The target is a bacterial DUF4325 domain-containing protein, possibly a single domain of it: MTVTYKIQQFTKTSKQLSTRVLADTIADKIKSDQDSVDFTDVEMISSAFADELVFKLKEKDVNFHKVVLNPNQDVRTIFQIVNKRRSKLLKVN

The starting antibody Fv, with heavy (HC) and light (LC) chains each numbered sequentially: VH: QVQLVQSGAEVKKPGSSVKVSCRASGGSFKYYIISWVRQAPGQGLEWMGGIIPADGTAHYAQKFQGRVTITADASTSTAYMELSSLRSEDTAVYYCARPLPIRVPLGGYEPQYLAYWGQGTLVTVSS VL: AIRMTQSPSSVSASVGDRVTITCRASQSISNSLAWYQQKPGKAPKLLIYSASSLQSGVPSRFSGSGSGTDFTLTISSLQPEDFATYYCQQDYDLPLTFGPGTKVDIK

In silico complex, binder last:
Amino acid sequence: MTVTYKIQQFTKTSKQLSTRVLADTIADKIKSDQDSVDFTDVEMISSAFADELVFKLKEKDVNFHKVVLNPNQDVRTIFQIVNKRRSKLLKVN
Amino acid sequence: QVQLVQSGAEVKKPGSSVKVSCRASGGSFKYYIISWVRQAPGQGLEWMGGIIPADGTAHYAQKFQGRVTITADASTSTAYMELSSLRSEDTAVYYCARPLPIRVPLGGYEPQYLAYWGQGTLVTVSS
Amino acid sequence: AIRMTQSPSSVSASVGDRVTITCRASQSISNSLAWYQQKPGKAPKLLIYSASSLQSGVPSRFSGSGSGTDFTLTISSLQPEDFATYYCQQDYDLPLTFGPGTKVDIK
């Protein structure tokens, strides 16, 4: 079953998302690539929030690009910075 | 916790190939390097190579370059290691392993401290 | 590739003894070092990562120290279940490389 959550289901302060605890709470609800969260009203996120969300979804084999819906450009930029792949396999080239 | 279960022991003749499987369950698979490490009888540990299953990026230790192929099938959560042109010195236990997930600073490389290991697969090469 | 050495190659010790094992890298590896325990017929078990961080579930009698080229694993009071072979491994660069091992035997 596919579920789309609104940010307001997790926090009253939906315009700016800043804590690892909030990211953990969101990640706990995501069961698969079929679930998503609507970021329409989110104006900014911290690198700590983004890093934790990506880290937790990675541990569940969940692609965060499928989970994060409707990010504005600033939010998208922070996720891109955090998600930049830093594998040792790529370093060797 | 992730569990890695490997295929059974094999006896091979020199010049042949072997393909060992490693199936992951109970944890994540796609976004971590799955490493292959071998251990000849009475000897130490030797890293052979690894793969990121999500995109198929693989790297091989130079000693095995040209003889080893590492692949993964994300749909079955299984990694494979194939070693060709087998010799008697290839007799070893072959392990798959996955790293401990560790948070790193932006710009850092993900560490490869191997927390999760398969049970090992004995490959015996004899005439 | 970064060469790893260990000393001693083996040690005989009694329950309750303090055991110290050293690992040396052929170049600086900062703190990018792990320690593993391996018992006969078993896969290695991660004990220490990042030179000094204790893996979950590992007893506090195990500790790691060092940086750069010289590293130490210490077992403060040896227990019967600690008789095994211990390996260091560098994570600074590929290929990942292991030390040759140190066997800890009962005296």

Every structure and every effect on binding here is a computed prediction, not a measurement.

The first step combines HC I33K, HC R103P and LC D91G. HC I33 packs against target L89. HC R103 forms a salt bridge with target E52 and rests on F55, near the like charges of R20 and K56. LC D91 holds target K88 by a salt bridge and a backbone hydrogen bond. With these substitutions in place, the binder is predicted to underperform the starting design by far. No reliable pose emerges, perhaps because hydrophobic packing and charge pairing are lost together.

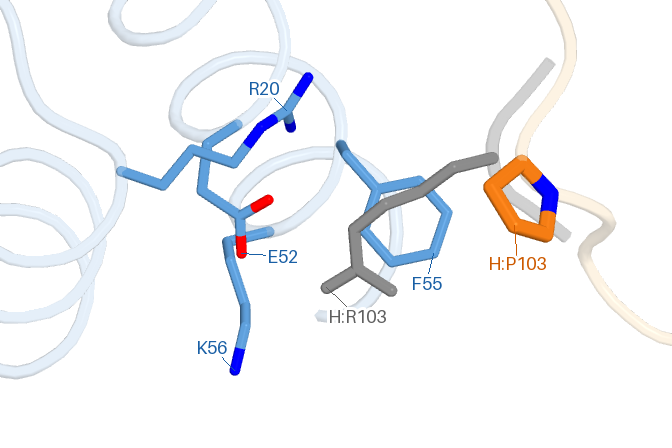
HC R103P, laid onto the parent's pose near target R20, E52, F55 and K56, with the old side chain gray, the new one orange and the target blue. Each close-up shows one of several predicted models, with close polar atoms joined by dashes; the description keeps to bonds found in a majority of the models.

Next come HC G50S and HC I51L, where the old residues graze target L89, and LC D91E, at the partner of target K88. Predicted affinity is compromised. HC S50 packs on L89, HC L51 still only grazes it, and LC E91 keeps the bonds to K88. Contacts with target K58, E59 and L89 disappear elsewhere, so the substitutions may disturb neighboring loops.

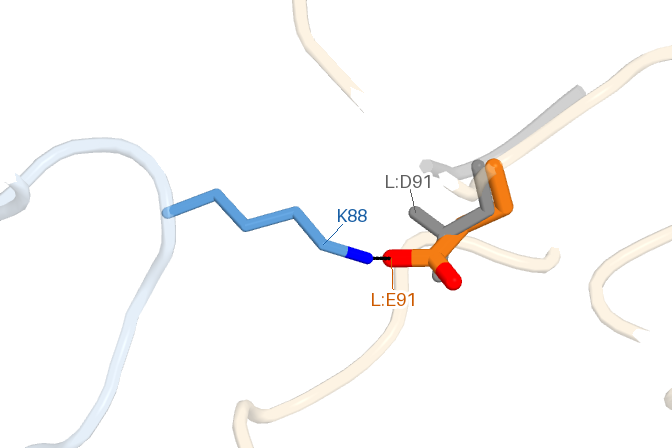
LC D91E beside target K88.

HC S28M replaces a serine that hydrogen-bonds to the backbone of target E59 and packs against E59 and D61. The modeled complex suggests that it tightens binding, and the variant becomes the parent for further substitutions. The methionine packs on E59 and bonds to it backbone to backbone, while HC Y31 loses its hydrogen bond to target K58. The serine hydroxyl appears dispensable, and a flexible nonpolar chain may fit better.

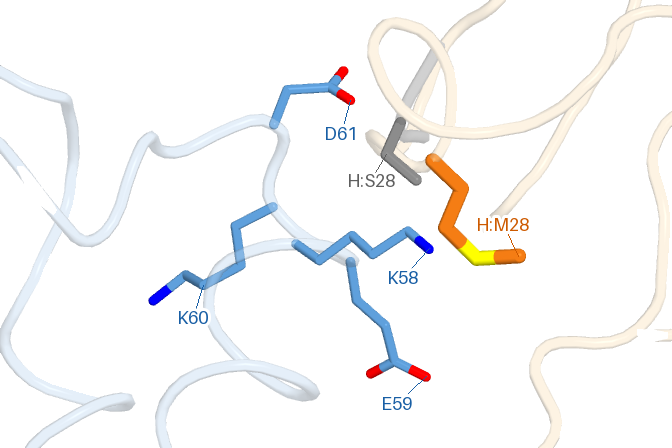
HC S28M with target K58, E59, K60 and D61.

HC Y32F and HC R103A alter a ring lying against target K58 and the arginine that reaches target E52 and F55. The variant is predicted to fall far short of the parent. HC F32 still meets K58 and HC A103 touches F55 and E59, but the salt bridge is gone. The pose shifts, breaking backbone bonds from HC M28 and HC F29 to target E59 and D61. The lost charge pair is a plausible cause, though it is not isolated.

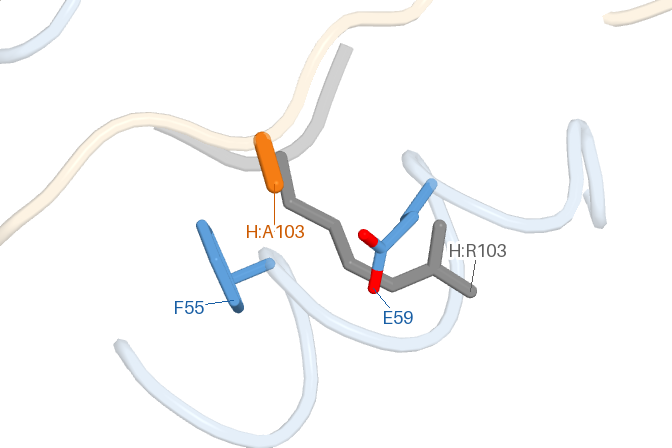
HC R103A near target F55 and E59, with the parent laid onto the new pose.

The next step pairs HC Y31F with LC Y92M. The HC tyrosine packs on target K58 and D61, while the LC tyrosine only brushes K88 and K91. Computed affinity improves, and both are carried forward. HC F31 extends its packing to target V62 and N63, HC I52 picks up target R85, and LC M92 stays peripheral. A ring with no hydroxyl to accommodate may settle more easily, although either substitution could contribute.

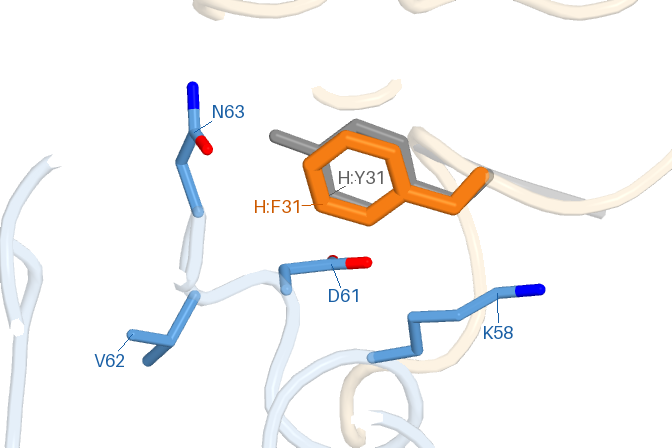
HC Y31F among target K58, D61, V62 and N63.

HC R103V and HC L106Q replace the partner of target E52 and a leucine resting on target V82. The model suggests much looser binding. HC V103 keeps the F55 contact, and HC Q106 packs on target I81 and hydrogen-bonds to its backbone. Valine escapes the repulsion from target R20 and K56 but cannot pair with E52, apparently a poor trade.

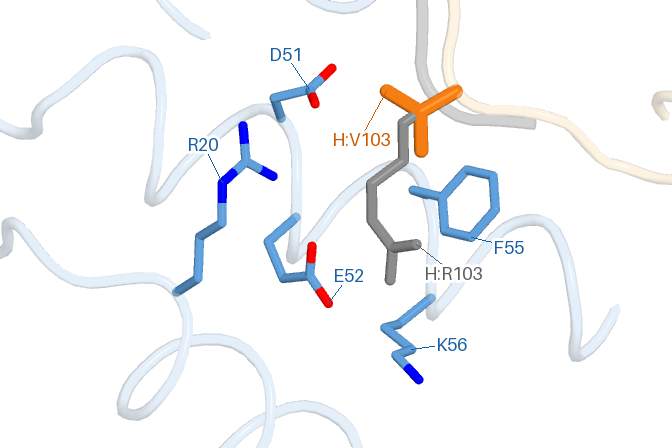
HC R103V with target R20, D51, E52, F55 and K56.

HC L106V, HC G108I and HC E110D all lie in the third HC binding loop. The leucine touches target V82, the glycine and glutamate make backbone hydrogen bonds to R86, and the glutamate also pairs with K58. With these in place, the binder is expected to underperform the parent. HC V106 packs on target I81 and V82, but HC I108 loses the R86 bond and HC D110 misses K58. The branched residues may reshape the loop, leaving the shorter acid out of reach.

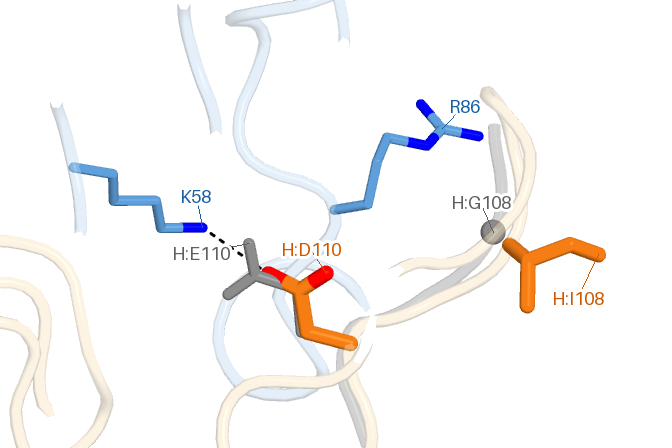
HC E110D and HC G108I near target K58 and R86.

HC M28F is tried with HC D55T. The methionine packs on target E59 and makes backbone bonds to E59 and D61, whereas the aspartate has no stable partner in this parent. Predicted affinity declines. HC F28 keeps the E59 contacts but loses the D61 bond, HC T55 remains unengaged, and packing by HC Y32 and HC I52 is lost. A rigid ring may fit less readily than methionine.

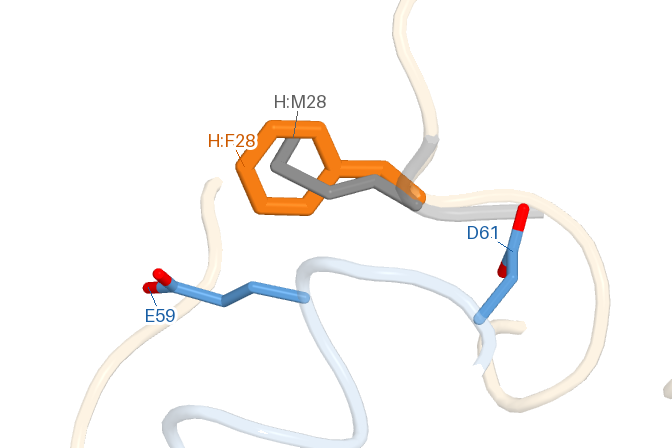
HC M28F beside target E59 and D61.

HC Y32N and HC Y109R replace tyrosines, one against target K58 and E59, the other across R86, S87, K88 and K91. The model suggests far weaker binding and cannot place the binder with confidence. Aromatic packing is removed, and the arginine would bring positive charge to an already basic stretch. Either could be responsible.

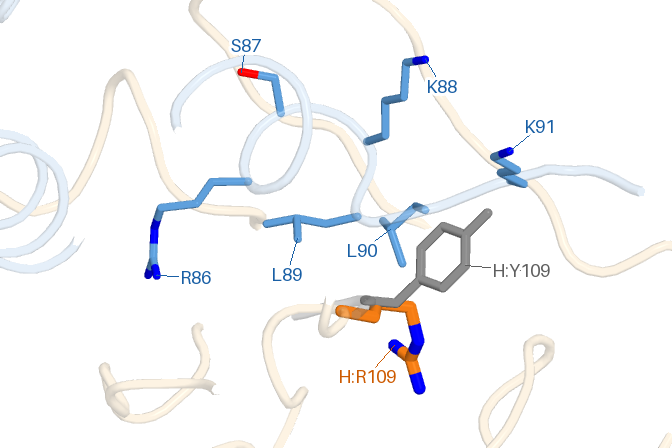
HC Y109R along target residues R86 to K91.

HC H59Q changes a histidine packed on target L89, and HC E110D shortens the acid that holds target K58 and R86. The binder is predicted to outperform the parent, and both are kept. HC Q59 hydrogen-bonds to the L89 backbone. This time HC D110 retains the K58 salt bridge and the R86 bond, while adding packing on R86 and a backbone bond to target K88. The shorter acid may draw the loop closer when its neighbors allow, though the glutamine could share the credit.

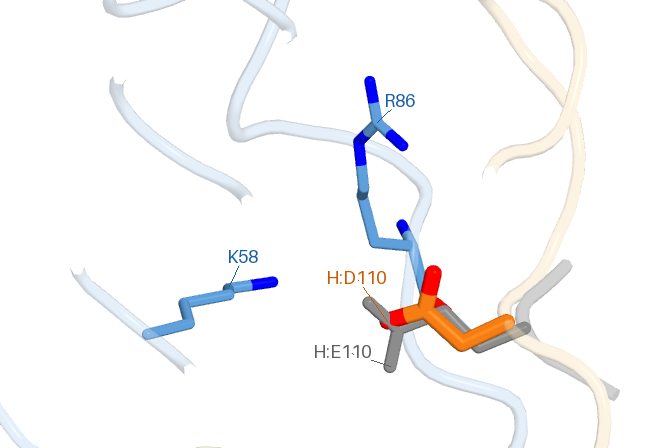
HC E110D with target K58 and R86.

Next are HC F29Y, HC I102P and HC Y109F. HC F29 makes a backbone bond to target D61, HC I102 skims F55, and HC Y109 covers R86, S87, K88 and K91. Computed affinity is severely compromised, and no dependable pose remains. Proline might distort the loop beside HC R103, but the added and removed hydroxyls could also matter.

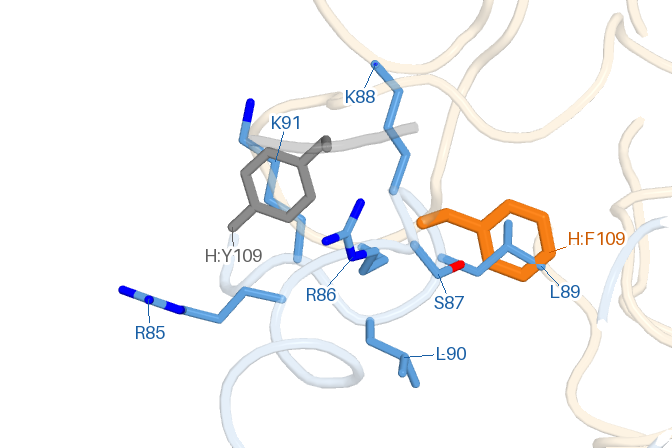
HC Y109F, laid onto the parent's pose along target residues R85 to K91.

HC L106V and HC G108I now return as a pair. In this parent the leucine packs on target V82 and the glycine is only just in contact with R86. The modeled complex suggests that the pair loosens binding. HC V106 merely skirts target I81, V82 and R86, and HC I108 gains no real contact. Packing seems to be given up with nothing in return.

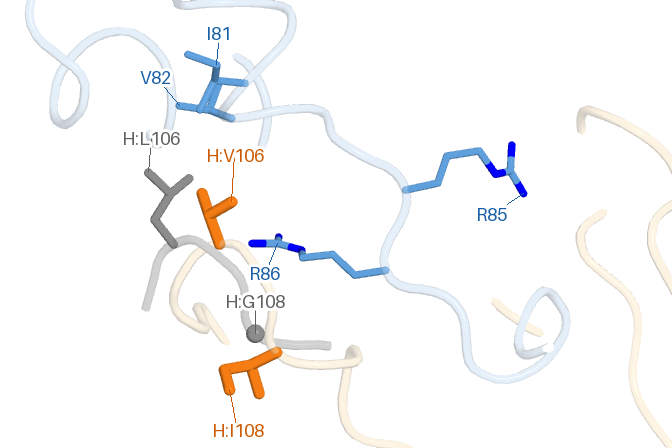
HC L106V and HC G108I near target I81, V82, R85 and R86.

HC F31Y and HC D110E restore starting residues. The phenylalanine lies against target K58, D61, V62 and N63, and the aspartate engages K58, R86 and K88. The variant is predicted to underperform the parent by a wide margin. HC Y31 keeps the same neighbors, while HC E110 loses the R86 packing and the backbone bond to K88. At least one of HC F31 and HC D110 therefore seems important, although these modest contact changes do not explain so large a drop.

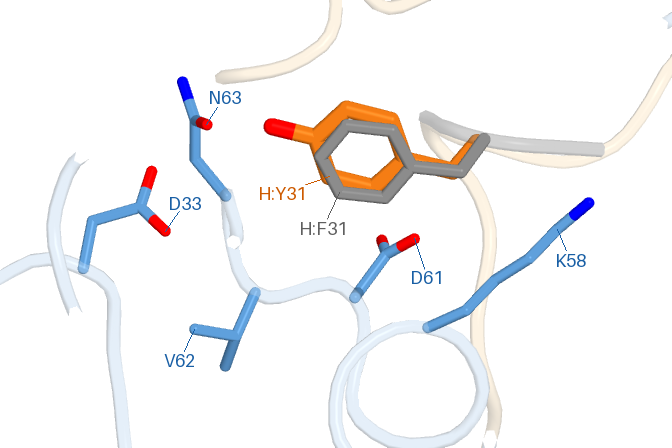
HC F31Y with target D33, K58, D61, V62 and N63.

HC K30S is combined with HC L106V and HC G108I. The lysine forms a salt bridge with target D33 and packs and hydrogen-bonds at D61. The leucine rests on target V82, and the glycine grazes R86. Predicted affinity improves, and all three are carried forward. HC S30 hydrogen-bonds to target H65, HC D55 reaches Q80 and HC T57 engages K84, while HC V106 and HC I108 hardly touch the target. Since the pair alone fared worse, HC K30S makes the difference in this background, perhaps by letting the binder settle into a new position.

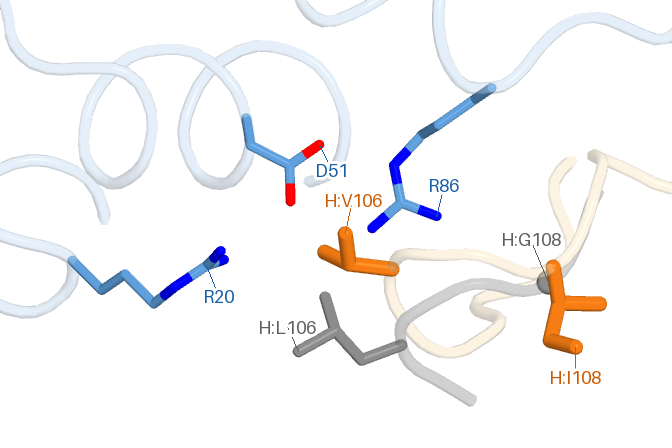
HC L106V and HC G108I near target R20, D51 and R86, with the parent laid onto the new pose.

HC I52S, HC D55W and HC I108Y replace residues that respectively pack on target L89, pack on Q80 and brush R86. The model suggests greatly loosened binding, with no trustworthy pose. Serine offers L89 little hydrophobic surface, and the large rings may crowd the interface, but these effects cannot be separated.

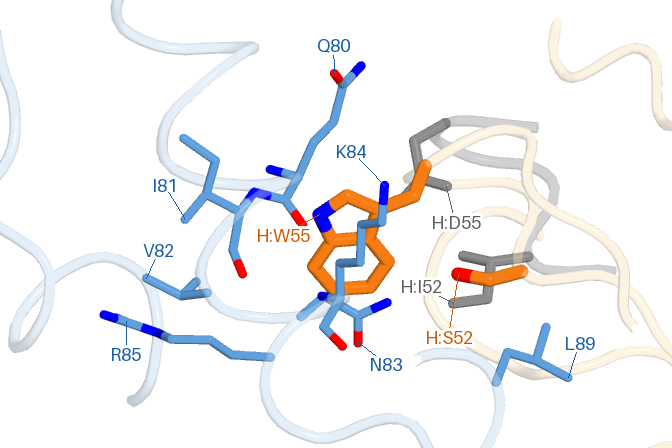
HC D55W and HC I52S, laid onto the parent's pose near target Q80 to R85 and L89.

The best design carries HC S28M, K30S, Y31F, H59Q, L106V, G108I and E110D, plus LC Y92M. It has a confidently modeled interface and is predicted to bind far better than the start: VH: QVQLVQSGAEVKKPGSSVKVSCRASGGMFSFYIISWVRQAPGQGLEWMGGIIPADGTAQYAQKFQGRVTITADASTSTAYMELSSLRSEDTAVYYCARPLPIRVPVGIYDPQYLAYWGQGTLVTVSS VL: AIRMTQSPSSVSASVGDRVTITCRASQSISNSLAWYQQKPGKAPKLLIYSASSLQSGVPSRFSGSGSGTDFTLTISSLQPEDFATYYCQQDMDLPLTFGPGTKVDIK

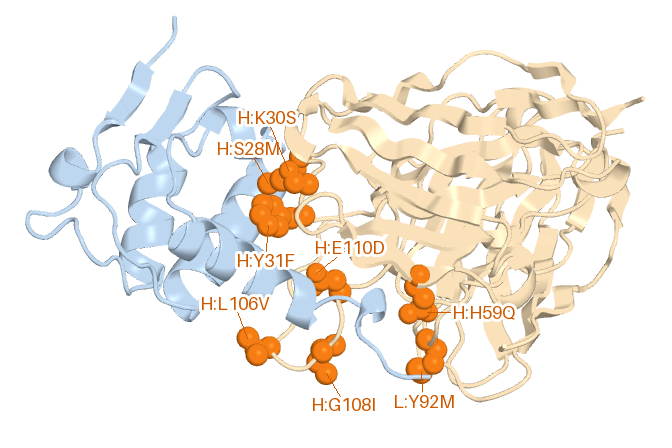
The whole final complex, with the target pale blue, the binder pale orange and side chains that differ from the start as orange spheres.

The predictions favor nonpolar side chains against the target's helices. In the best design, HC M28 lies on target L57, K58 and F64, and HC F31 on V54, F64, F79 and N83. Between them, a small polar residue at HC 30 meets target H65. Target L89 takes aliphatic packing from HC I33, HC I52 and LC L94, and a backbone bond from the amide of HC Q59.

They also favor complementary charges: HC D110 at target K58 and R86, LC D91 at K88, LC D93 at K91, HC R98 at D61 and HC R103 at E52. The tyrosines HC Y32 and HC Y109 lie against target lysines. Every variant replacing either tyrosine or HC R103 fares far worse, though always alongside other substitutions. With the same caveat, the predictions argue against prolines at HC 102 and 103, a ring at HC 28, and added positive charge near the target's basic stretch from R85 to K91.